Side-chain substitutions in a minibinder against the N-terminal domain of RimO

A lone phenylalanine, set among aliphatic side chains, arginines and many glutamates, marks a mostly helical site on the target, the MTTase N-terminal domain of ribosomal protein uS12 methylthiotransferase RimO from Crocosphaera subtropica. All structures and binding outcomes here are computed predictions, and none comes from an experiment.

Target sequence: PTISVSHLGCEKNRIDSEHMLGILAQQGYSIDANEELADYVIVNTCSFIQEAREESVRTLVELAEANKKIIISGCMAQHFQEQLLEELPEAVALVGTGDYQKIAEVIQRVET

Starting binder, 63 residues: SARERALRIGRRAARTESSRELDRLAPAAMNIVKRDDDENILMLAIIVVIATRRKLKRVRERQ

Predicted structure:
């Protein structure tokens, strides 16, 4: 499957995202910058900084409308409520900040 | 409060089948996302925006 990451402009988020992508590439997943071609899109929510909040929410909505499988990552993944998962079934996984190294295991579990 | 506003928007969106009303409710919830610094309120407002836009899509597809 093909994995993409939605970058939110934050340098720390980009570094964390590149770390997860490196792990996935080591495991043999295809990485593509084009979200349109991806089977899974990782959205890093660790710093919904004020300037990026609207873009971040718009990105999640657009991905859900395109029926993409969304992996929500970052510090805010620890605080997402069951209500969000009920309203956004396209969010197939949540990966907290302590769990980035587990990203390949998480995707494997979702695929099975 | 912002929490009460987000909850009111969410409840109204859940009850209405009017695409015009849903078109107004989603931006109202987005304003909370843009303005509030409390993480819990932010997460609630994000949930409300997502739920409202998905319901709007469903309502439009039925018409």

Each step makes one or more substitutions in the working design, the best binder so far, and is compared with it.

Step 1 makes D36K in the loop between the binder's second and third helices. The starting design cannot be placed reliably on the target, so the aspartate has no assignable partners. Predicted affinity is essentially unchanged, the placement stays uncertain, and the charge reversal is not kept.

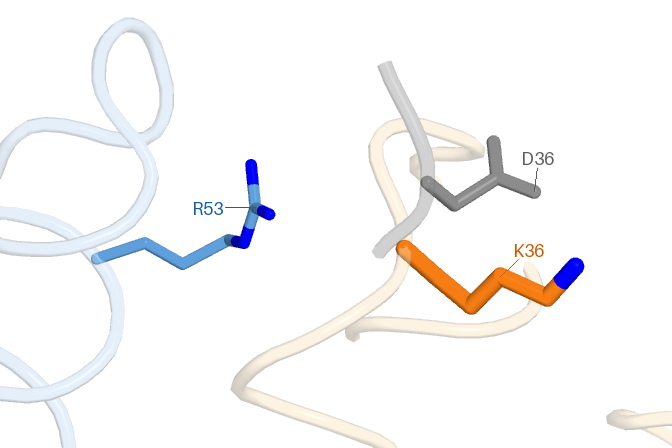
D36K is shown with target R53, with the old side chain in gray, the new one in orange and the target in blue. The close-ups each come from a single predicted structure, whose polar contacts are dashed; some don't hold up in repeat predictions, and the text doesn't count them.

Step 2 combines M30L and K34A in the second helix, where the original contacts are likewise unknown. The pair leaves predicted affinity about level. No dependable binding mode appears, and neither substitution is retained.

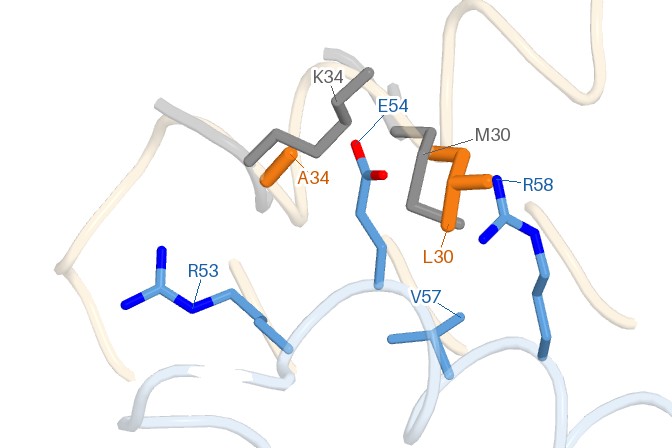
M30L and K34A are shown with target R53, E54, V57 and R58.

Step 3 changes the same lysine alone, as K34T. Predicted affinity is lower, and the lysine stays. Threonine generally suits helices poorly, but there is no trustworthy complex to explain the result.

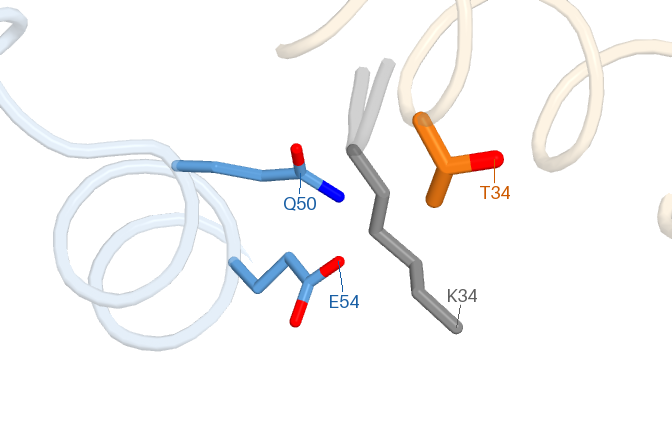
K34T is shown with target Q50 and E54.

Step 4 makes I47R and R53K in the third helix, again at positions without defined partners. Predicted affinity is much higher, and the variant becomes the working design. The binder now takes a definite position, with its R47 against target Q83 and its K53 against target V61. An arginine plausibly suits this glutamate-rich surface better than isoleucine, although the step does not separate the two substitutions.

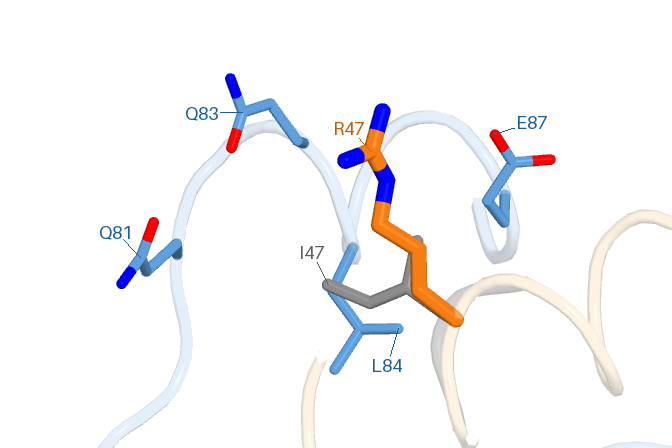
I47R is shown with target Q81, Q83, L84 and E87.

Step 5 pairs R35T with L42T. Binder R35 only grazes target Q50, while binder L42 rests on target R53. The pair gives lower predicted affinity and is dropped. The new T42 keeps that contact and adds a hydrogen bond, but target R53 loses its bonds to the binder's V33 backbone and D37, and the salt bridge from binder K34 to target E54 disappears. New contacts with target Q50 and H79 apparently do not compensate. A polar residue at 42 may disturb the network around the arginine, though R35T could share the blame.

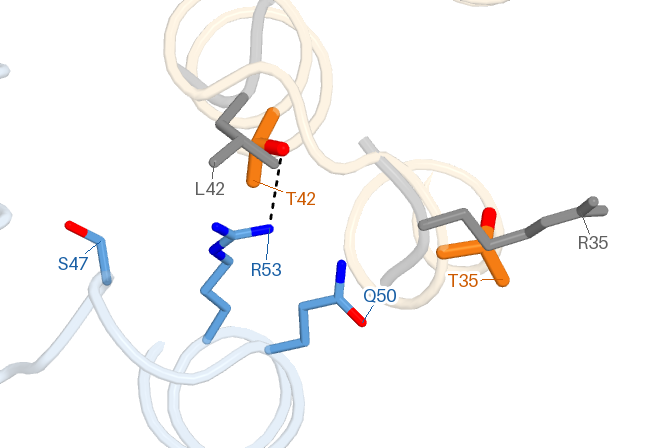
R35T and L42T are shown with target S47, Q50 and R53.

Step 6 introduces P27E, replacing a second-helix proline that has no consistent target partner. Predicted affinity is slightly higher, and the substitution is carried forward. The glutamate forms a salt bridge with target R58 but also lies near target E54, so repulsion may offset part of the gain. Removing a proline may also steady the helix.

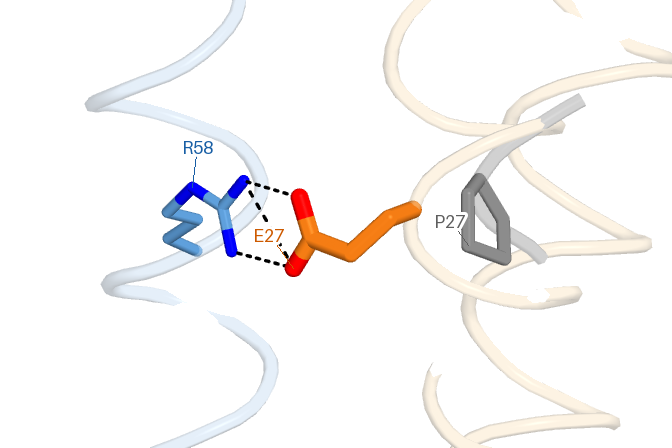
P27E is shown with target R58.

Step 7 makes L42I at the leucine lying against target R53. The result is higher predicted affinity, and isoleucine enters the working design. It touches both R53 and F80 of the target, although binder D37 loses its salt bridge to that arginine. The altered branching seems to fit better between the arginine's stem and the aromatic ring.

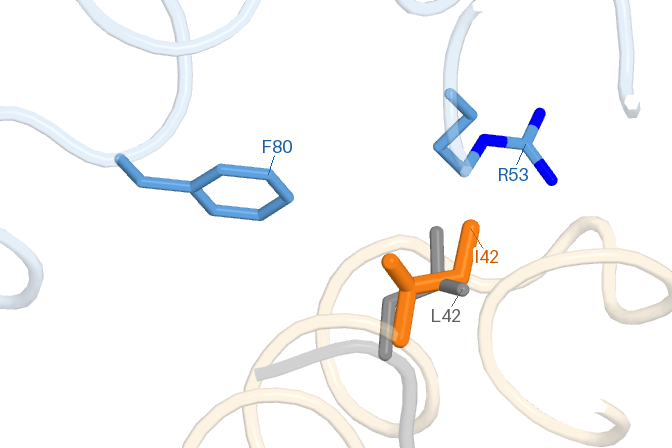
L42I is shown with target R53 and F80.

Step 8 tests I46H, at a third-helix isoleucine that contacts target V57 and F80. Predicted affinity is much lower, and the substitution is rejected. The binder no longer has a reliable placement, probably because a polar ring is a poor match for this hydrophobic patch.

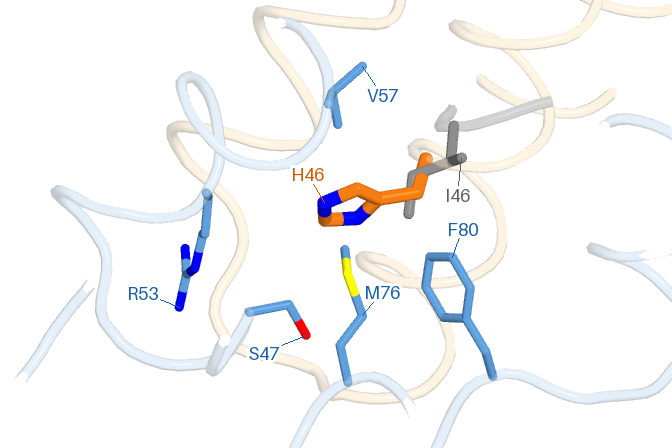
I46H is shown with target S47, R53, V57, M76 and F80.

Step 9 makes A26Y in the second helix, where alanine has no lasting contact with the target. Predicted affinity is higher, and the tyrosine is kept. It only brushes target R58 and V61, so its contacts do not readily explain the gain.

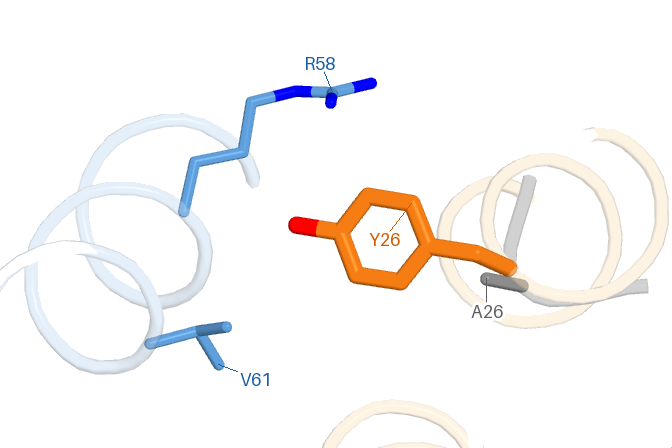
A26Y is shown with target R58 and V61.

Step 10, R47A, shortens an arginine that hydrogen-bonds to target Q83 and forms a salt bridge with target E87. Much lower predicted affinity follows, so the arginine remains. Alanine still touches target E87 but makes neither polar bond, and neighboring binder residues lose contacts with target F80 and L84. The arginine therefore appears to anchor the third helix.

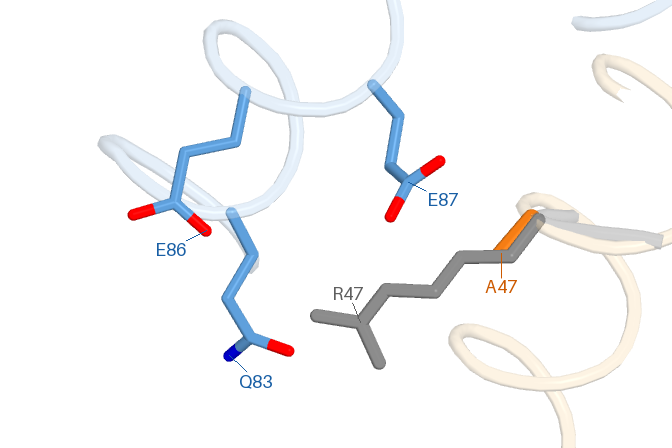
R47A is shown with target Q83, E86 and E87.

Step 11 combines M30L with K34G. Binder M30 lies across target E54, V57 and R58. Binder K34 touches target Q50 and E51, pairs with target E54, and bonds through its backbone to target R53. Predicted affinity is about the same, and the working design stands. Leucine reaches the same partners as methionine, while glycine preserves only the backbone bond. The lysine side chain may be dispensable, or new contacts, such as those from binder R35 to target Q50, may make up for it.

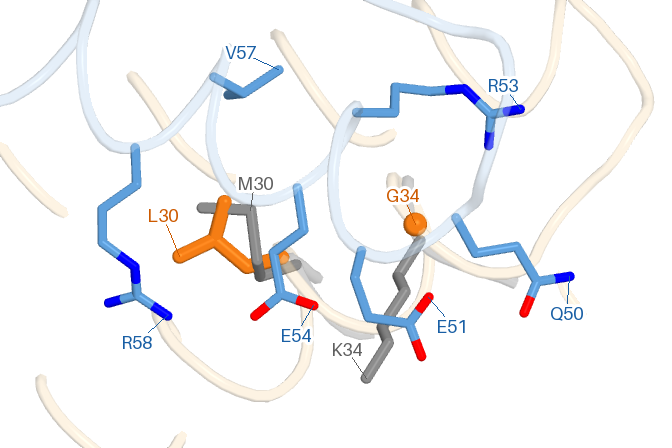
M30L and K34G are shown with target Q50, E51, R53, E54, V57 and R58.

Step 12 makes E39T at a third-helix glutamate that hydrogen-bonds to target H79 and leans on both that histidine and target F80. Predicted affinity is slightly lower, and the glutamate is retained. Threonine keeps only the phenylalanine contact, suggesting that the link to the histidine contributes modestly.

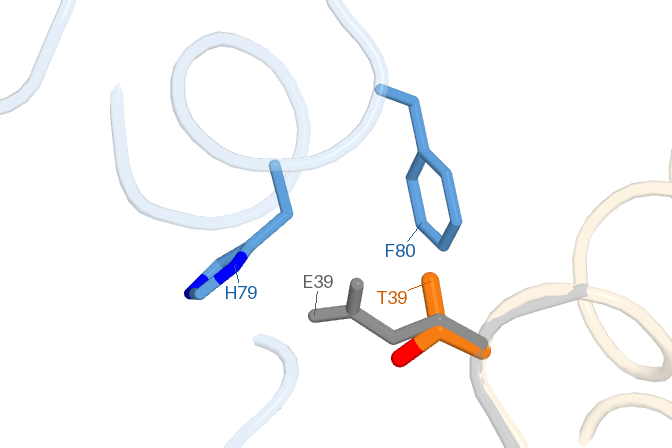
E39T is shown with target H79 and F80.

Step 13, M30D, replaces the methionine spanning target E54, V57 and R58. This variant has much lower predicted affinity and is discarded. Its position on the target becomes uncertain. Aspartate probably fails to cover the valine as methionine and leucine do, and it would bring a negative charge close to the glutamate.

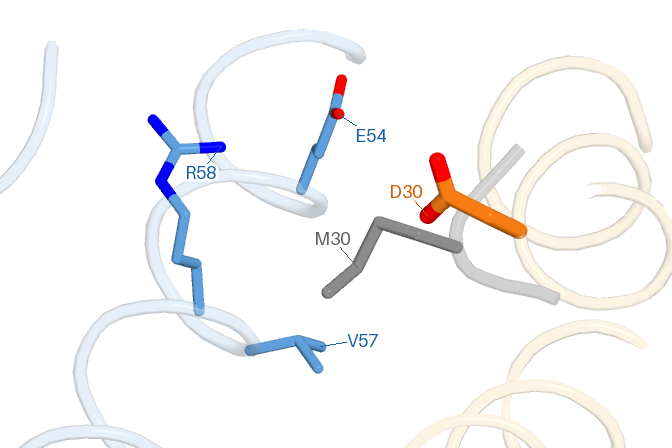
M30D is shown with target E54, V57 and R58.

Step 14 joins K34G with E39D, changing the lysine paired with target E54 and the glutamate bonded to target H79. There is no appreciable change in predicted affinity, and neither is adopted. Glycine again holds the backbone bond to target R53, and aspartate preserves the hydrogen bond to target H79 along with the packing against it and target F80. A carboxylate of either length seems adequate at binder position 39.

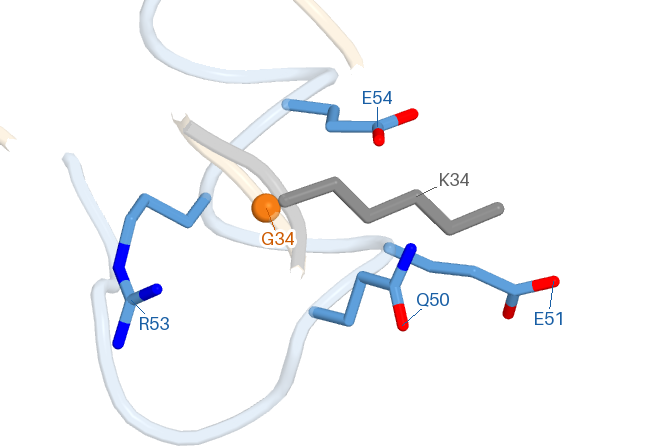
K34G is shown with target Q50, E51, R53 and E54.

Step 15 makes M43A and R54K in the third helix. Binder M43 sits against target F80, Q83 and L84, and binder R54 bonds to the backbone of target E87. Predicted affinity is much lower, and both are set aside. Alanine scarcely reaches target H79 and L84, whereas lysine keeps the backbone bond, touches target L88 and gains a salt bridge with target E90. Lost methionine packing is the likelier cause, but neither substitution is tested alone.

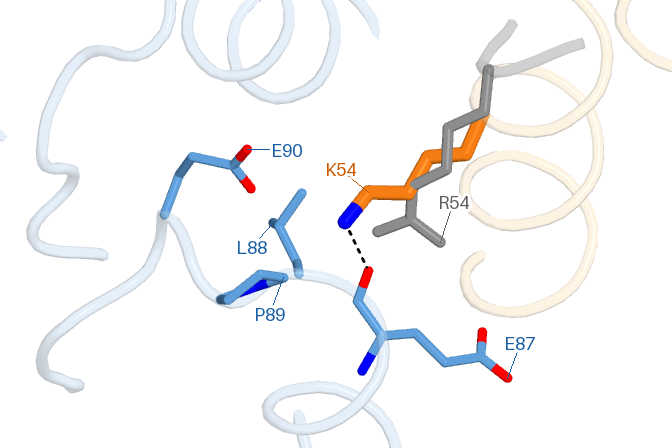
R54K is shown with target E87, L88, P89 and E90.

Step 16 makes I42F at the isoleucine touching target R53 and F80. Predicted affinity is lower, so isoleucine stays. The ring keeps both partners and adds target M76, but binder E39 loses its hold on target H79, and binder R47 loses its hydrogen bond to target Q83. The extra bulk may shift the third helix at a cost that contacts gained elsewhere do not repay.

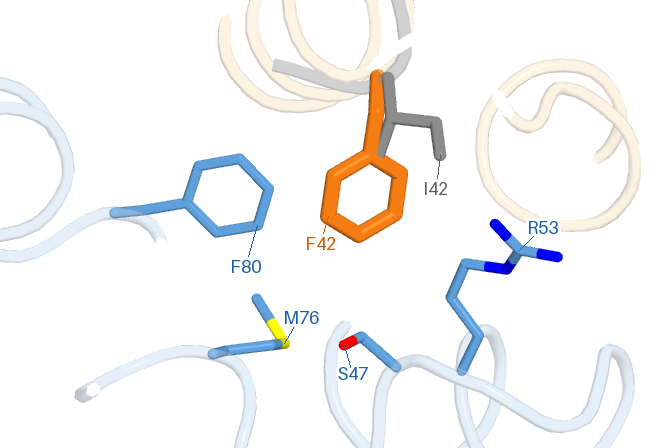
I42F is shown with target S47, R53, M76 and F80.

The best design overall is the one formed in step 9, carrying A26Y, P27E, L42I, I47R and R53K. Its interface is modelled with confidence, and its predicted affinity is much higher than that of the start.

Final binder: SARERALRIGRRAARTESSRELDRLYEAAMNIVKRDDDENIIMLAIRVVIATKRKLKRVRERQ

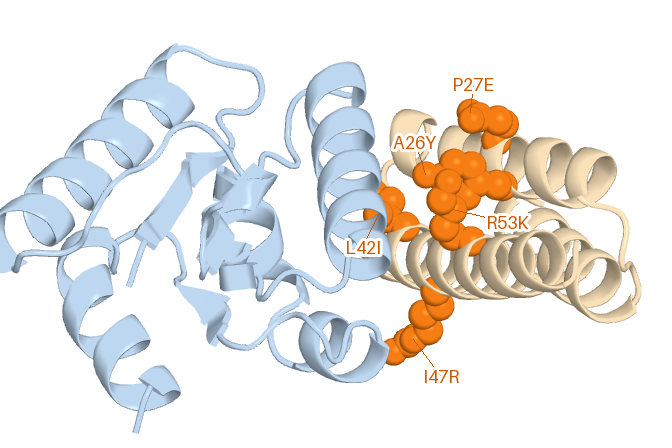
The whole final complex is shown with the target in pale blue, the binder in pale orange and the side chains that differ from the start as orange spheres.

Against this target, the predictions favor a hydrophobic center on the binder's second and third helices. It consists of methionine or possibly leucine at 30 and isoleucine at 46 over target V57, isoleucine at 42 between target R53 and F80, and probably a long nonpolar side chain at 43 against target F80 and L84. Around that center they favor arginine at binder position 47 for target Q83 and E87 and, more mildly, carboxylates at 39 for target H79 and at 27 for target R58. Tyrosine at binder position 26 is also favored, for unclear reasons. The best model includes binder backbone bonds to target R53 and a salt bridge from binder K53 to target E65, though neither is tested separately.

The predictions disfavor aspartate at binder position 30, histidine at 46 and truncation at 47. They also disfavor aromatic bulk at 42 and, with less certainty, a small polar residue there or a short side chain at 43.